# Shaping an antibody against a bacterial YARHG domain-containing protein

A tyrosine stands out from one helix of this bacterial YARHG domain-containing protein, with a glutamate one turn before it and a methionine one turn after. The binder facing it is an antibody Fv, made of heavy chain (HC) and light chain (LC) variable domains.

Target sequence: MKKAAIAALLFLAGATPGLAQSCDEFWYQRNMIYKEAGYCFKTANAIRNFGNAGCKYDDQADVPLSARLRAEIAEIKSLERAMKCAP

Starting design: VH: QVQLVQSGAEVKKPGSSVKVSCKASGGSINYYGVSWVRQAPGQGLEYLGWIHIHNDTAKYNEKFKGRVTITADKSTSTAYMELSSLRSEDTAVYYCARGMILVFFELLSIEYWGQGTMVTVSS VL: DVVMTQSPLSLPVTLGQPASISCRSSQSLVFLLGIILLYWFQQRPGQSPRRLIYKASNLDSGVPDRFSGSGSGTDFTLKISRVEAEDVGVYYCMQGLHGPVTFGQGTKLEIK

The predicted pose of the binder on its target:
């Protein structure tokens, strides 16, 4: 079965182990971008995974990200929505 | 900036094994993947496999059927590739490369490459 | 395995002239949301590969804007608008959608 067909079946089936694993992977990838750019995380999960040592920016809008990096984050968020990941 | 530094060149006899290390620095590797790619002298690039360190999952190109093992050590940000039952045709430069891997879909990107490790297999 | 076919395999170019490299995949490289898992790498003599283009058309950081990528589906092109001496090397396309990852054969660019 091709990957696109497998993905469609998983979307229809809802929360599966593979879907949850993919959601965690997307979440971590986009937050690594924020961590490297100096964002001060607010959620317990993000602070636990990345910490706030040396962070500089309390508001995501103020984080100095290039247009390319902001587009990458937006793409990852779009994938999370398509995969029905928790916000 | 993430940097990948590989272990030094190796000369091996046929039938032996080699283990190449790839140390990442300048970032977390938890949700990133490390791929291994080789290049025989004068030849193109050949994919060996990858590891996703957070998920503790590795996948291999079936061409190497049971001869390749890819592992990692999270505490040192180091990935390893071991190739066993070496043959002369395994003579190549071995590269590690970092990129995003989505384990469930087996999607890979490659962003950064190590400097390469020459492995020479001769009798 | 997905076969990646590059053309030409050898590309002699006069300094300052354009160059074009074709890459064709045996299967579509389009994923969800139209995301294309096609990448271009440059390998200068004696060096590790370096990523030039990601997701078919996006220029990587630090890559001169004389490089561009285009294509979708199965047909892709890397272009250099004006070849410079530092562009000598081998160029590879790579697909990351269908396991195992596969590379094109490489295109050796030389100054004639």
């Amino acid at each position: 079965m091709k990957k696109a067909a497998i993905a469609a079946l998983l979307f229809l089936a809802g929360a599966t182990p593979g879907l949850a694993q993919s959601c965690d992977e997307f979440w971590y990838q986009r937050n690594m971008i924020y961590k490297e750019a100096g964002y001060c995380f607010k959620t317990a999960n993000a602070i636990r995974n990345f910490g706030n040592a040396g962070c500089k920016y309390d508001d995501q809008a103020d984080v100095p990200l290039s247009a390319r990096l902001r587009a990458e984050i937006a793409e990852i968020k779009s994938l999370e929505r398509a995969m029905k990941c928790a916000p | 900036q993430v940097q990948l530094v590989q272990s030094g060149a190796e000369v091996k006899k046929p039938g032996s094994s080699v283990k190449v290390s790839c140390k990442a620095s300048g970032g977390s590797i938890n949700y990133y993947g490390v791929s291994w790619v080789r290049q025989a002298p004068g030849q193109g690039l050949e994919y060996l496999g990858w590891i996703h360190i957070h998920n503790d999952t590795a996948k291999y190109n079936e061409k190497f059927k049971g001869r390749v093992t890819i592992t990692a050590d999270k505490s040192t940000s180091t990935a390893y590739m071991e190739l066993s039952s070496l043959r002369s045709e395994d003579t190549a430069v071995y590269y590690c490369a970092r990129g995003m891997i989505l384990v469930f879909f087996e999607l890979l990107s490659i962003e950064y490459w190590g400097q390469g490790t020459m492995v020479t297999v001769s009798s | 395995d997905v076969v990646m076919t590059q053309s030409p395999l050898s590309l002699p170019v006069t300094l300052g002239q354009p160059a074009s490299i074709s890459c064709r995949s045996s299967q579509s490289l389009v994923f969800l949301l139209g995301i294309i898992l096609l990448y271009w790498f440059q390998q200068r003599p004696g060096q590790s590969p370096r990523r030039l283009i990601y997701k078919a058309s996006n220029l990587d950081s630090g890559v001169p804007d004389r490089f561009s990528g285009s294509g979708s589906g199965t047909d892709f092109t890397l272009k250099i608008s004006r070849v410079e001496a530092e562009d000598v090397g081998v160029y590879y396309c790579m697909q990351g959608l269908h396991g195992p990852v596969t590379f094109g054969q490489g295109t050796k660019l030389e100054i004639k």

Every structure and binding outcome here comes from computation, not experiment. Binder residues carry HC or LC, and all others belong to the target. Numbering runs sequentially along each chain and follows no antibody scheme.

## Round 1: LC Phe31Ile

Would LC Phe31Ile hurt how this binder sticks to the target? Yes, it's predicted to hurt badly. In CDR-L1, LC Phe31 only grazes target Leu79, yet the isoleucine variant cannot be placed reliably on the target. So faint a contact does not explain the loss, though the ring may help shape its own loop.

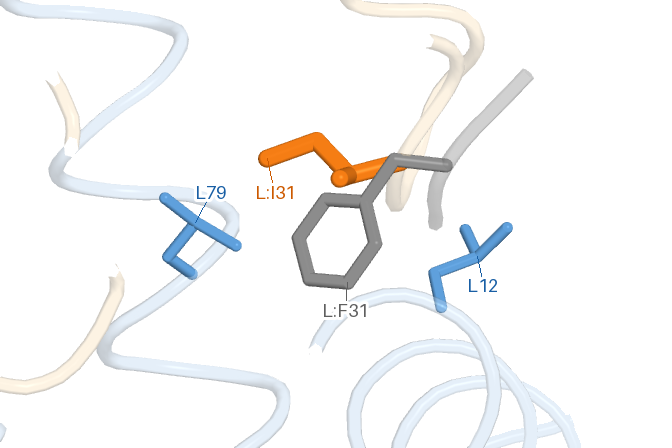
LC Phe31Ile near target Leu12 and Leu79, with the old side chain gray, the new one orange and target residues blue. Dashes in these pictures mark polar contacts in a single prediction; the text goes by what most predictions agree on, which may be fewer bonds.

## Round 2: HC Val103Ile

Is it correct to say that HC Val103Ile outperforms the best design so far? No, predicted binding is on par. HC Val103, in CDR-H3, makes a backbone hydrogen bond to Glu25, while isoleucine rests against that same residue. The extra carbon brings no evident advantage, so valine stays.

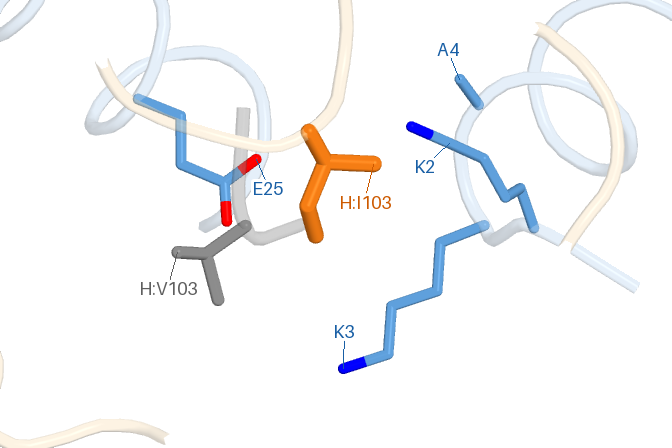
HC Val103Ile with target Lys2, Lys3, Ala4 and Glu25, the old binder overlaid on the new pose.

## Round 3: HC Leu107Thr

Would HC Leu107Thr leave the antibody binding any differently? No, essentially no differently in the prediction. This CDR-H3 leucine brushes Lys3, and threonine finds no lasting contact. The binder shifts and HC Asn55 loses its hydrogen bond to Glu25, suggesting that neither contact contributes much. Leucine is retained.

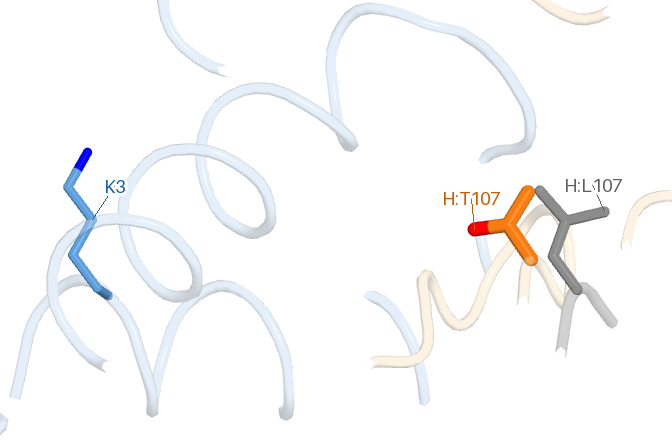
HC Leu107Thr beside target Lys3.

## Round 4: LC Leu32Ile

Does LC Leu32Ile weaken or strengthen the binder's grip? Neither, the modelled grip is essentially unchanged. The CDR-L1 leucine skims Ala7 and Met83, whereas isoleucine settles against Leu79 and Met83, and the bond from HC Asn55 to Glu25 disappears again. Both isomers seem to suit this hydrophobic patch, and the substitution is set aside.

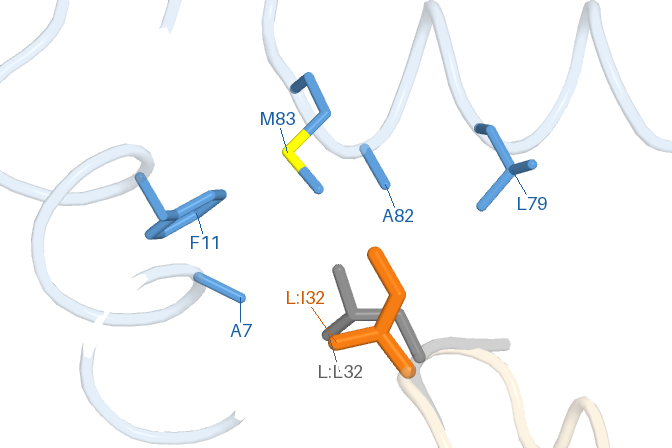
LC Leu32Ile among target Ala7, Phe11, Leu79, Ala82 and Met83.

## Round 5: LC Leu33Asn

How would LC Leu33Asn change the binder's engagement with the target? It leaves predicted engagement about the same. LC Leu33 in CDR-L1 lies against Ser78, Leu79 and Ala82, while asparagine hydrogen-bonds to Ser78. Its similar shape and new polar bond may offset the lost packing. The design keeps leucine.

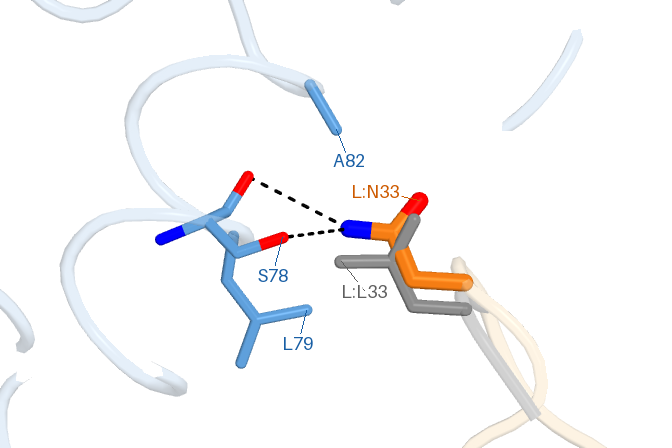
LC Leu33Asn facing target Ser78, Leu79 and Ala82.

## Round 6: HC Ser28Trp

Is HC Ser28Trp something you'd regret ordering? Probably, since predicted binding gets worse. This CDR-H1 serine has no persistent contact with the target, and with tryptophan the binder's position becomes uncertain. No lost serine contact accounts for that, but the bulky ring might disturb the loop.

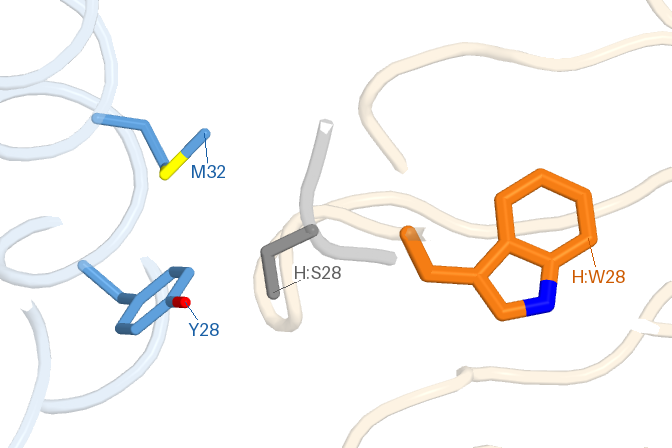
HC Ser28Trp near target Tyr28 and Met32, the variant overlaid on the earlier pose.

## Round 7: HC Met100Ser

Would HC Met100Ser hurt the binder's hold on the target? Yes, it's predicted to hurt. The CDR-H3 methionine leans on Gln29, and the serine variant has no dependable bound arrangement. Serine is probably too short and polar to fill the space that methionine occupies.

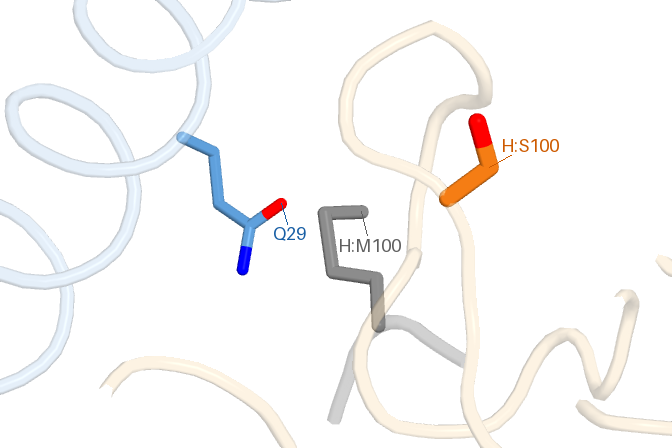
HC Met100Ser beside target Gln29, the variant overlaid on the earlier pose.

## Round 8: LC Leu33Val

Is it fair to say that LC Leu33Val outperforms the best design so far? No, it is computed to underperform. Leucine covers Ser78, Leu79 and Ala82, but valine leaves the complex too uncertain to assign contacts. Since polar asparagine is tolerated here, shape or reach probably matters more than hydrophobicity.

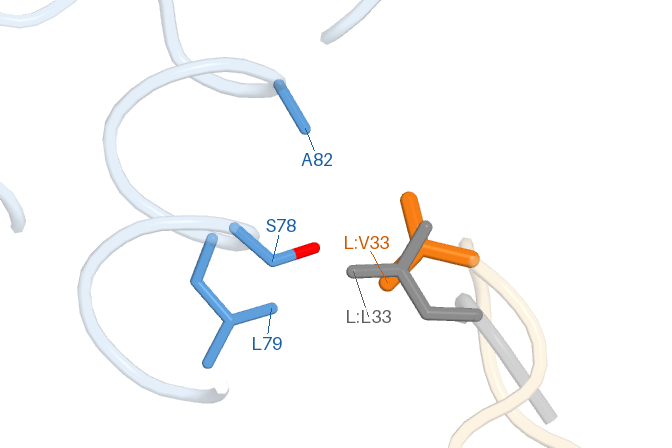
LC Leu33Val with target Ser78, Leu79 and Ala82.

## Round 9: HC His52Leu

Would HC His52Leu make the antibody bind any differently? No, likely not, as predicted binding holds level. In CDR-H2, histidine touches Glu25, and leucine reaches Tyr28 as well.

The binder shifts, bringing HC Tyr31 against Lys35, HC Trp50 against Glu25 and HC His54 against Asn49. Meanwhile HC Asn55 loses its bond to Glu25, HC Met100 leaves Gln29 and HC Leu102 leaves Phe26. Gains and losses appear to cancel, and histidine stays.

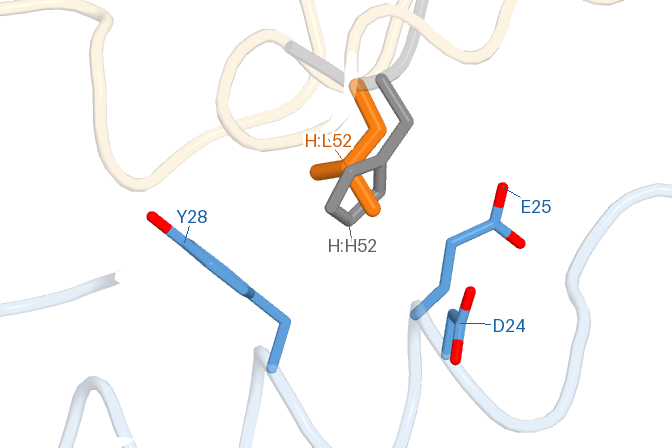
HC His52Leu with target Asp24, Glu25 and Tyr28, the old binder overlaid on the new pose.

## Round 10: LC Leu33Ile

Does LC Leu33Ile loosen or tighten the grip? It loosens the predicted grip greatly. Leucine's fit against Ser78, Leu79 and Ala82 gives way to a complex with no trustworthy placement. Isoleucine and valine both branch at the beta carbon, next to the backbone, whereas leucine and asparagine branch one carbon farther out. Early branching may therefore be what this position dislikes.

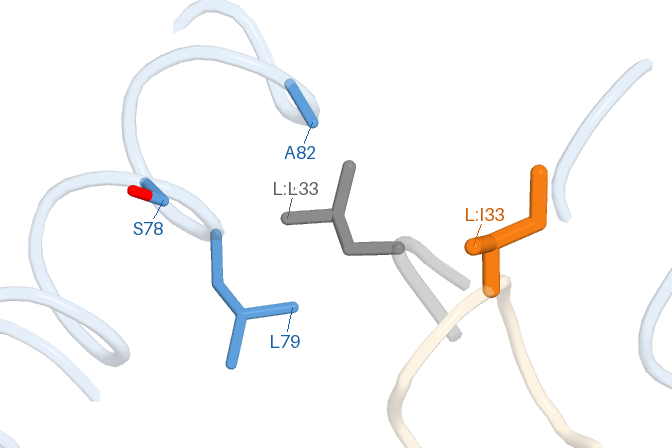
LC Leu33Ile near target Ser78, Leu79 and Ala82, the variant overlaid on the earlier pose.

## Round 11: LC Leu97Asp

How would LC Leu97Asp change engagement with the target? It strengthens modelled engagement and is carried forward. The CDR-L3 leucine makes a backbone hydrogen bond to Lys3. Aspartate makes one to Lys2 and forms a salt bridge with Lys3.

Elsewhere, HC Phe104 meets Leu9, HC Phe105 meets Ile6 and LC Val30 gains a backbone bond to Lys3. An acid suits these lysines, although the benefit may owe as much to the surrounding adjustments as to charge.

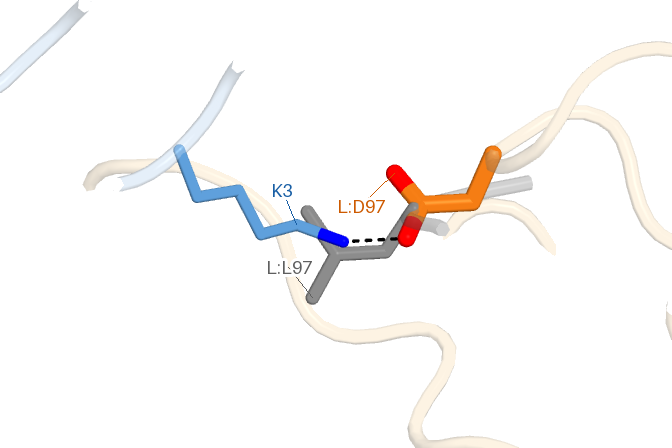
LC Leu97Asp beside target Lys3.

## Round 12: HC Tyr31Arg

Would you regret ordering HC Tyr31Arg, binding-wise? Probably, because predicted binding gets far worse. This CDR-H1 tyrosine now nestles against Tyr28, Met32 and Phe50, and the arginine variant finds no convincing position. A flexible, charged side chain is presumably a poor replacement for a ring on this largely hydrophobic patch.

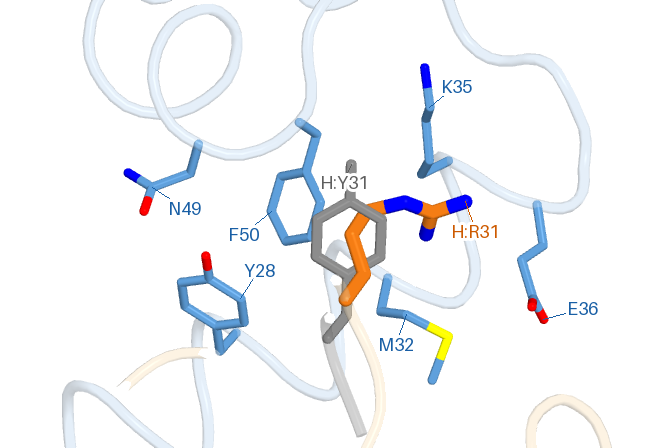
HC Tyr31Arg with target Tyr28, Met32, Lys35 and Phe50, the variant overlaid on the earlier pose.

## Round 13: LC Ser61Arg

Would LC Ser61Arg hurt how the binder sticks? Yes, it's expected to hurt. The CDR-L2 serine only just reaches Arg68, and arginine puts a second positive charge beside it. The binder moves, losing the HC Arg98 salt bridge with Glu36, the HC Val103 backbone bond to Glu25 and the HC Phe104 contact with Leu9. Repulsion is a plausible cause.

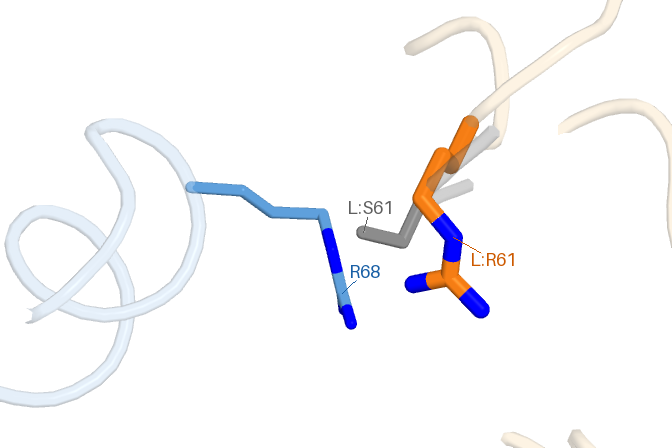
LC Ser61Arg beside target Arg68.

## Round 14: HC Asn55Phe

Is it correct to say that HC Asn55Phe outperforms the best design so far? Yes, it is predicted to bind better, and it joins LC Leu97Asp in the design. The CDR-H2 asparagine hydrogen-bonds to Glu25, while phenylalanine lies against both Glu25 and Tyr28. The ring's broad surface seems to outweigh losing that bond and the HC Arg98 salt bridge with Glu36.

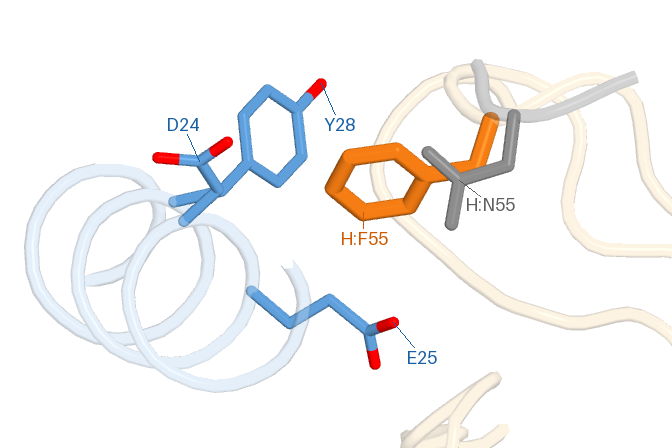
HC Asn55Phe with target Asp24, Glu25 and Tyr28.

## Round 15: LC Leu32Ile

Would LC Leu32Ile leave this updated design binding any differently? No, computed binding is much the same. Leucine now sits against Ile6, Leu79 and Met83, and isoleucine trades Met83 for Leu10. Exchanging one hydrophobic neighbour for another appears to be an even swap, so leucine remains.

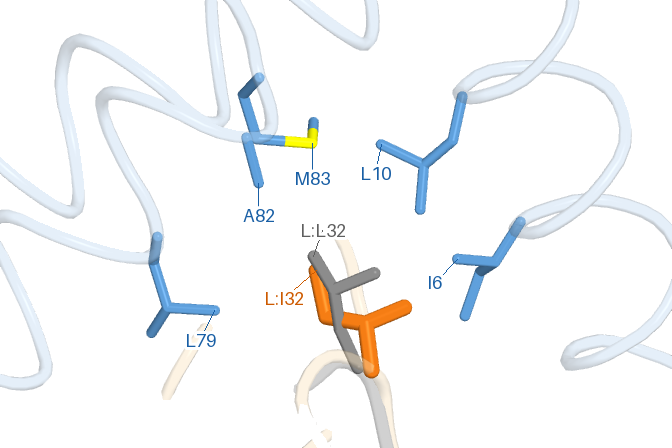
LC Leu32Ile among target Ile6, Leu10, Leu79, Ala82 and Met83.

## Round 16: HC Leu108Ile

Does HC Leu108Ile weaken or strengthen the grip? It strengthens the predicted grip, and the substitution is kept. Neither side chain at this CDR-H3 position stays in touch with the target, so contacts do not explain the gain. Isoleucine might favor a loop shape that presents its neighbours well.

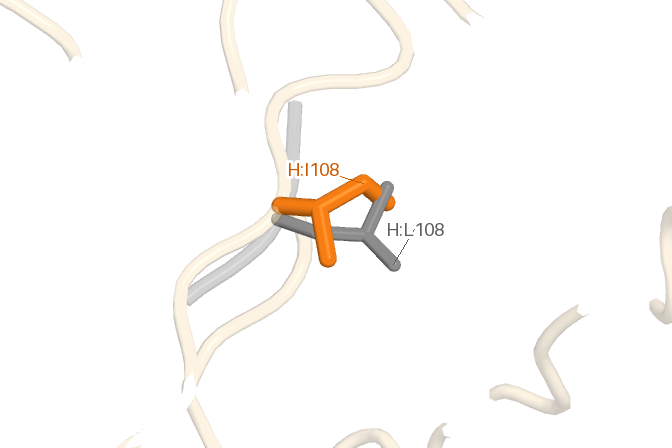
HC Leu108Ile, with no target residue close enough to be drawn.

## Round 17: LC Asp97Leu

How would LC Asp97Leu, restoring the original residue, change engagement? It leaves modelled engagement essentially unchanged. By now aspartate shows only its backbone bond to Lys2, and leucine makes one to Lys3 instead.

HC Met100 gains contact with Glu72, HC Phe104 meets Leu10 and HC Phe105 gains a backbone bond to Lys3. In return, HC Phe105, LC Phe31 and LC Leu32 all leave Ile6. Aspartate stays, but its advantage apparently depends on the rest of the design.

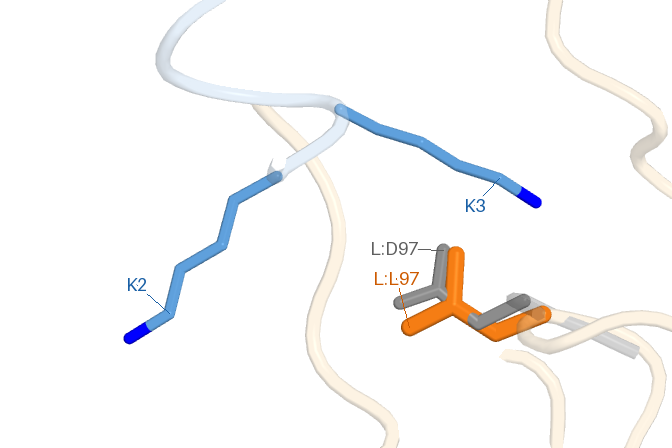
LC Asp97Leu beside target Lys2 and Lys3.

## Round 18: HC Tyr31Val

Is HC Tyr31Val a substitution you'd regret ordering? Probably, as computed binding gets worse. Tyrosine spans Tyr28, Met32, Lys35, Glu36 and Phe50, while valine reaches only Tyr28 and Met32. HC Tyr32 and HC Met100 also lose Met32, and HC His54 loses its hydrogen bond to Asn49. Together with the arginine result, this suggests that neither length nor hydrophobicity alone replaces the ring.

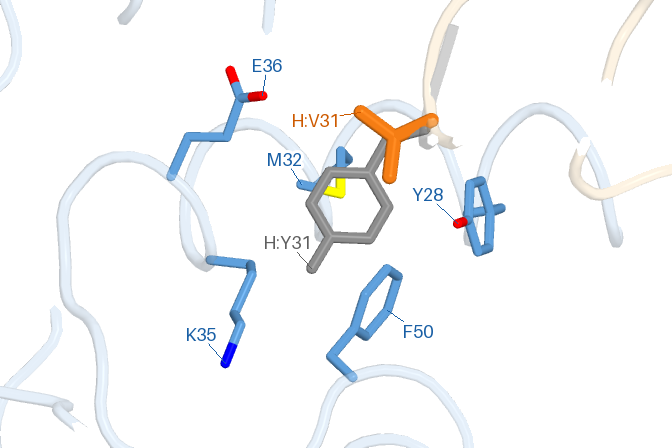
HC Tyr31Val with target Tyr28, Met32, Lys35, Glu36 and Phe50.

## What this target wants from a binder

The best design overall carries LC Leu97Asp, HC Asn55Phe and HC Leu108Ile. Its predicted binding is far better than the starting design's, and its interface is modelled with confidence.

Final design: VH: QVQLVQSGAEVKKPGSSVKVSCKASGGSINYYGVSWVRQAPGQGLEYLGWIHIHFDTAKYNEKFKGRVTITADKSTSTAYMELSSLRSEDTAVYYCARGMILVFFELISIEYWGQGTMVTVSS VL: DVVMTQSPLSLPVTLGQPASISCRSSQSLVFLLGIILLYWFQQRPGQSPRRLIYKASNLDSGVPDRFSGSGSGTDFTLKISRVEAEDVGVYYCMQGDHGPVTFGQGTKLEIK

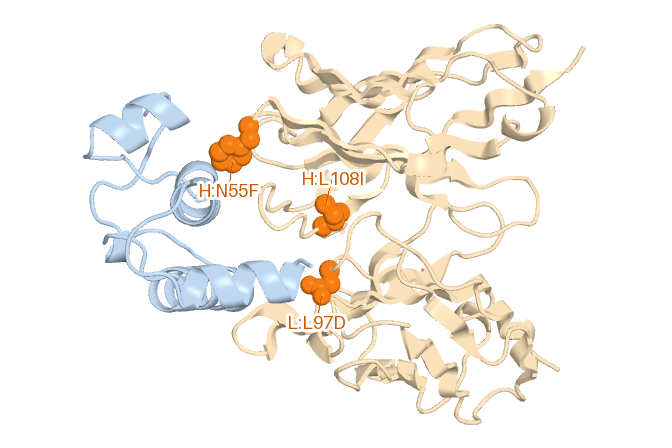
The whole final complex, with the target pale blue, the binder pale orange and side chains that differ from the start as orange spheres.

The predictions favor aromatic rings around target Tyr28, with HC Tyr31 extending toward Met32 and Phe50 and HC Phe55 also covering Glu25. In CDR-H3 they prefer long methionine to serine at HC 100, against Gln29, Met32 and Ile33, and isoleucine to leucine at HC 108. HC Phe104 and HC Phe105 add packing and backbone bonds, though no round varies them.

On the light chain, the modelled interface sets hydrophobic CDR-L1 residues around Ile6 and Leu79. Phenylalanine is favored over isoleucine at LC 31, while LC 32 accepts leucine or isoleucine and LC 33 accepts leucine or asparagine. Aspartate at LC 97 suits the nearby lysines, but leucine matches it in the final setting. Salt bridges, also untested, join HC Glu111 to Arg68 and LC Lys55 to Glu75.

The predictions argue against beta-branched residues at LC 33, arginine or valine at HC 31, bulky tryptophan at HC 28 and added positive charge beside target Arg68.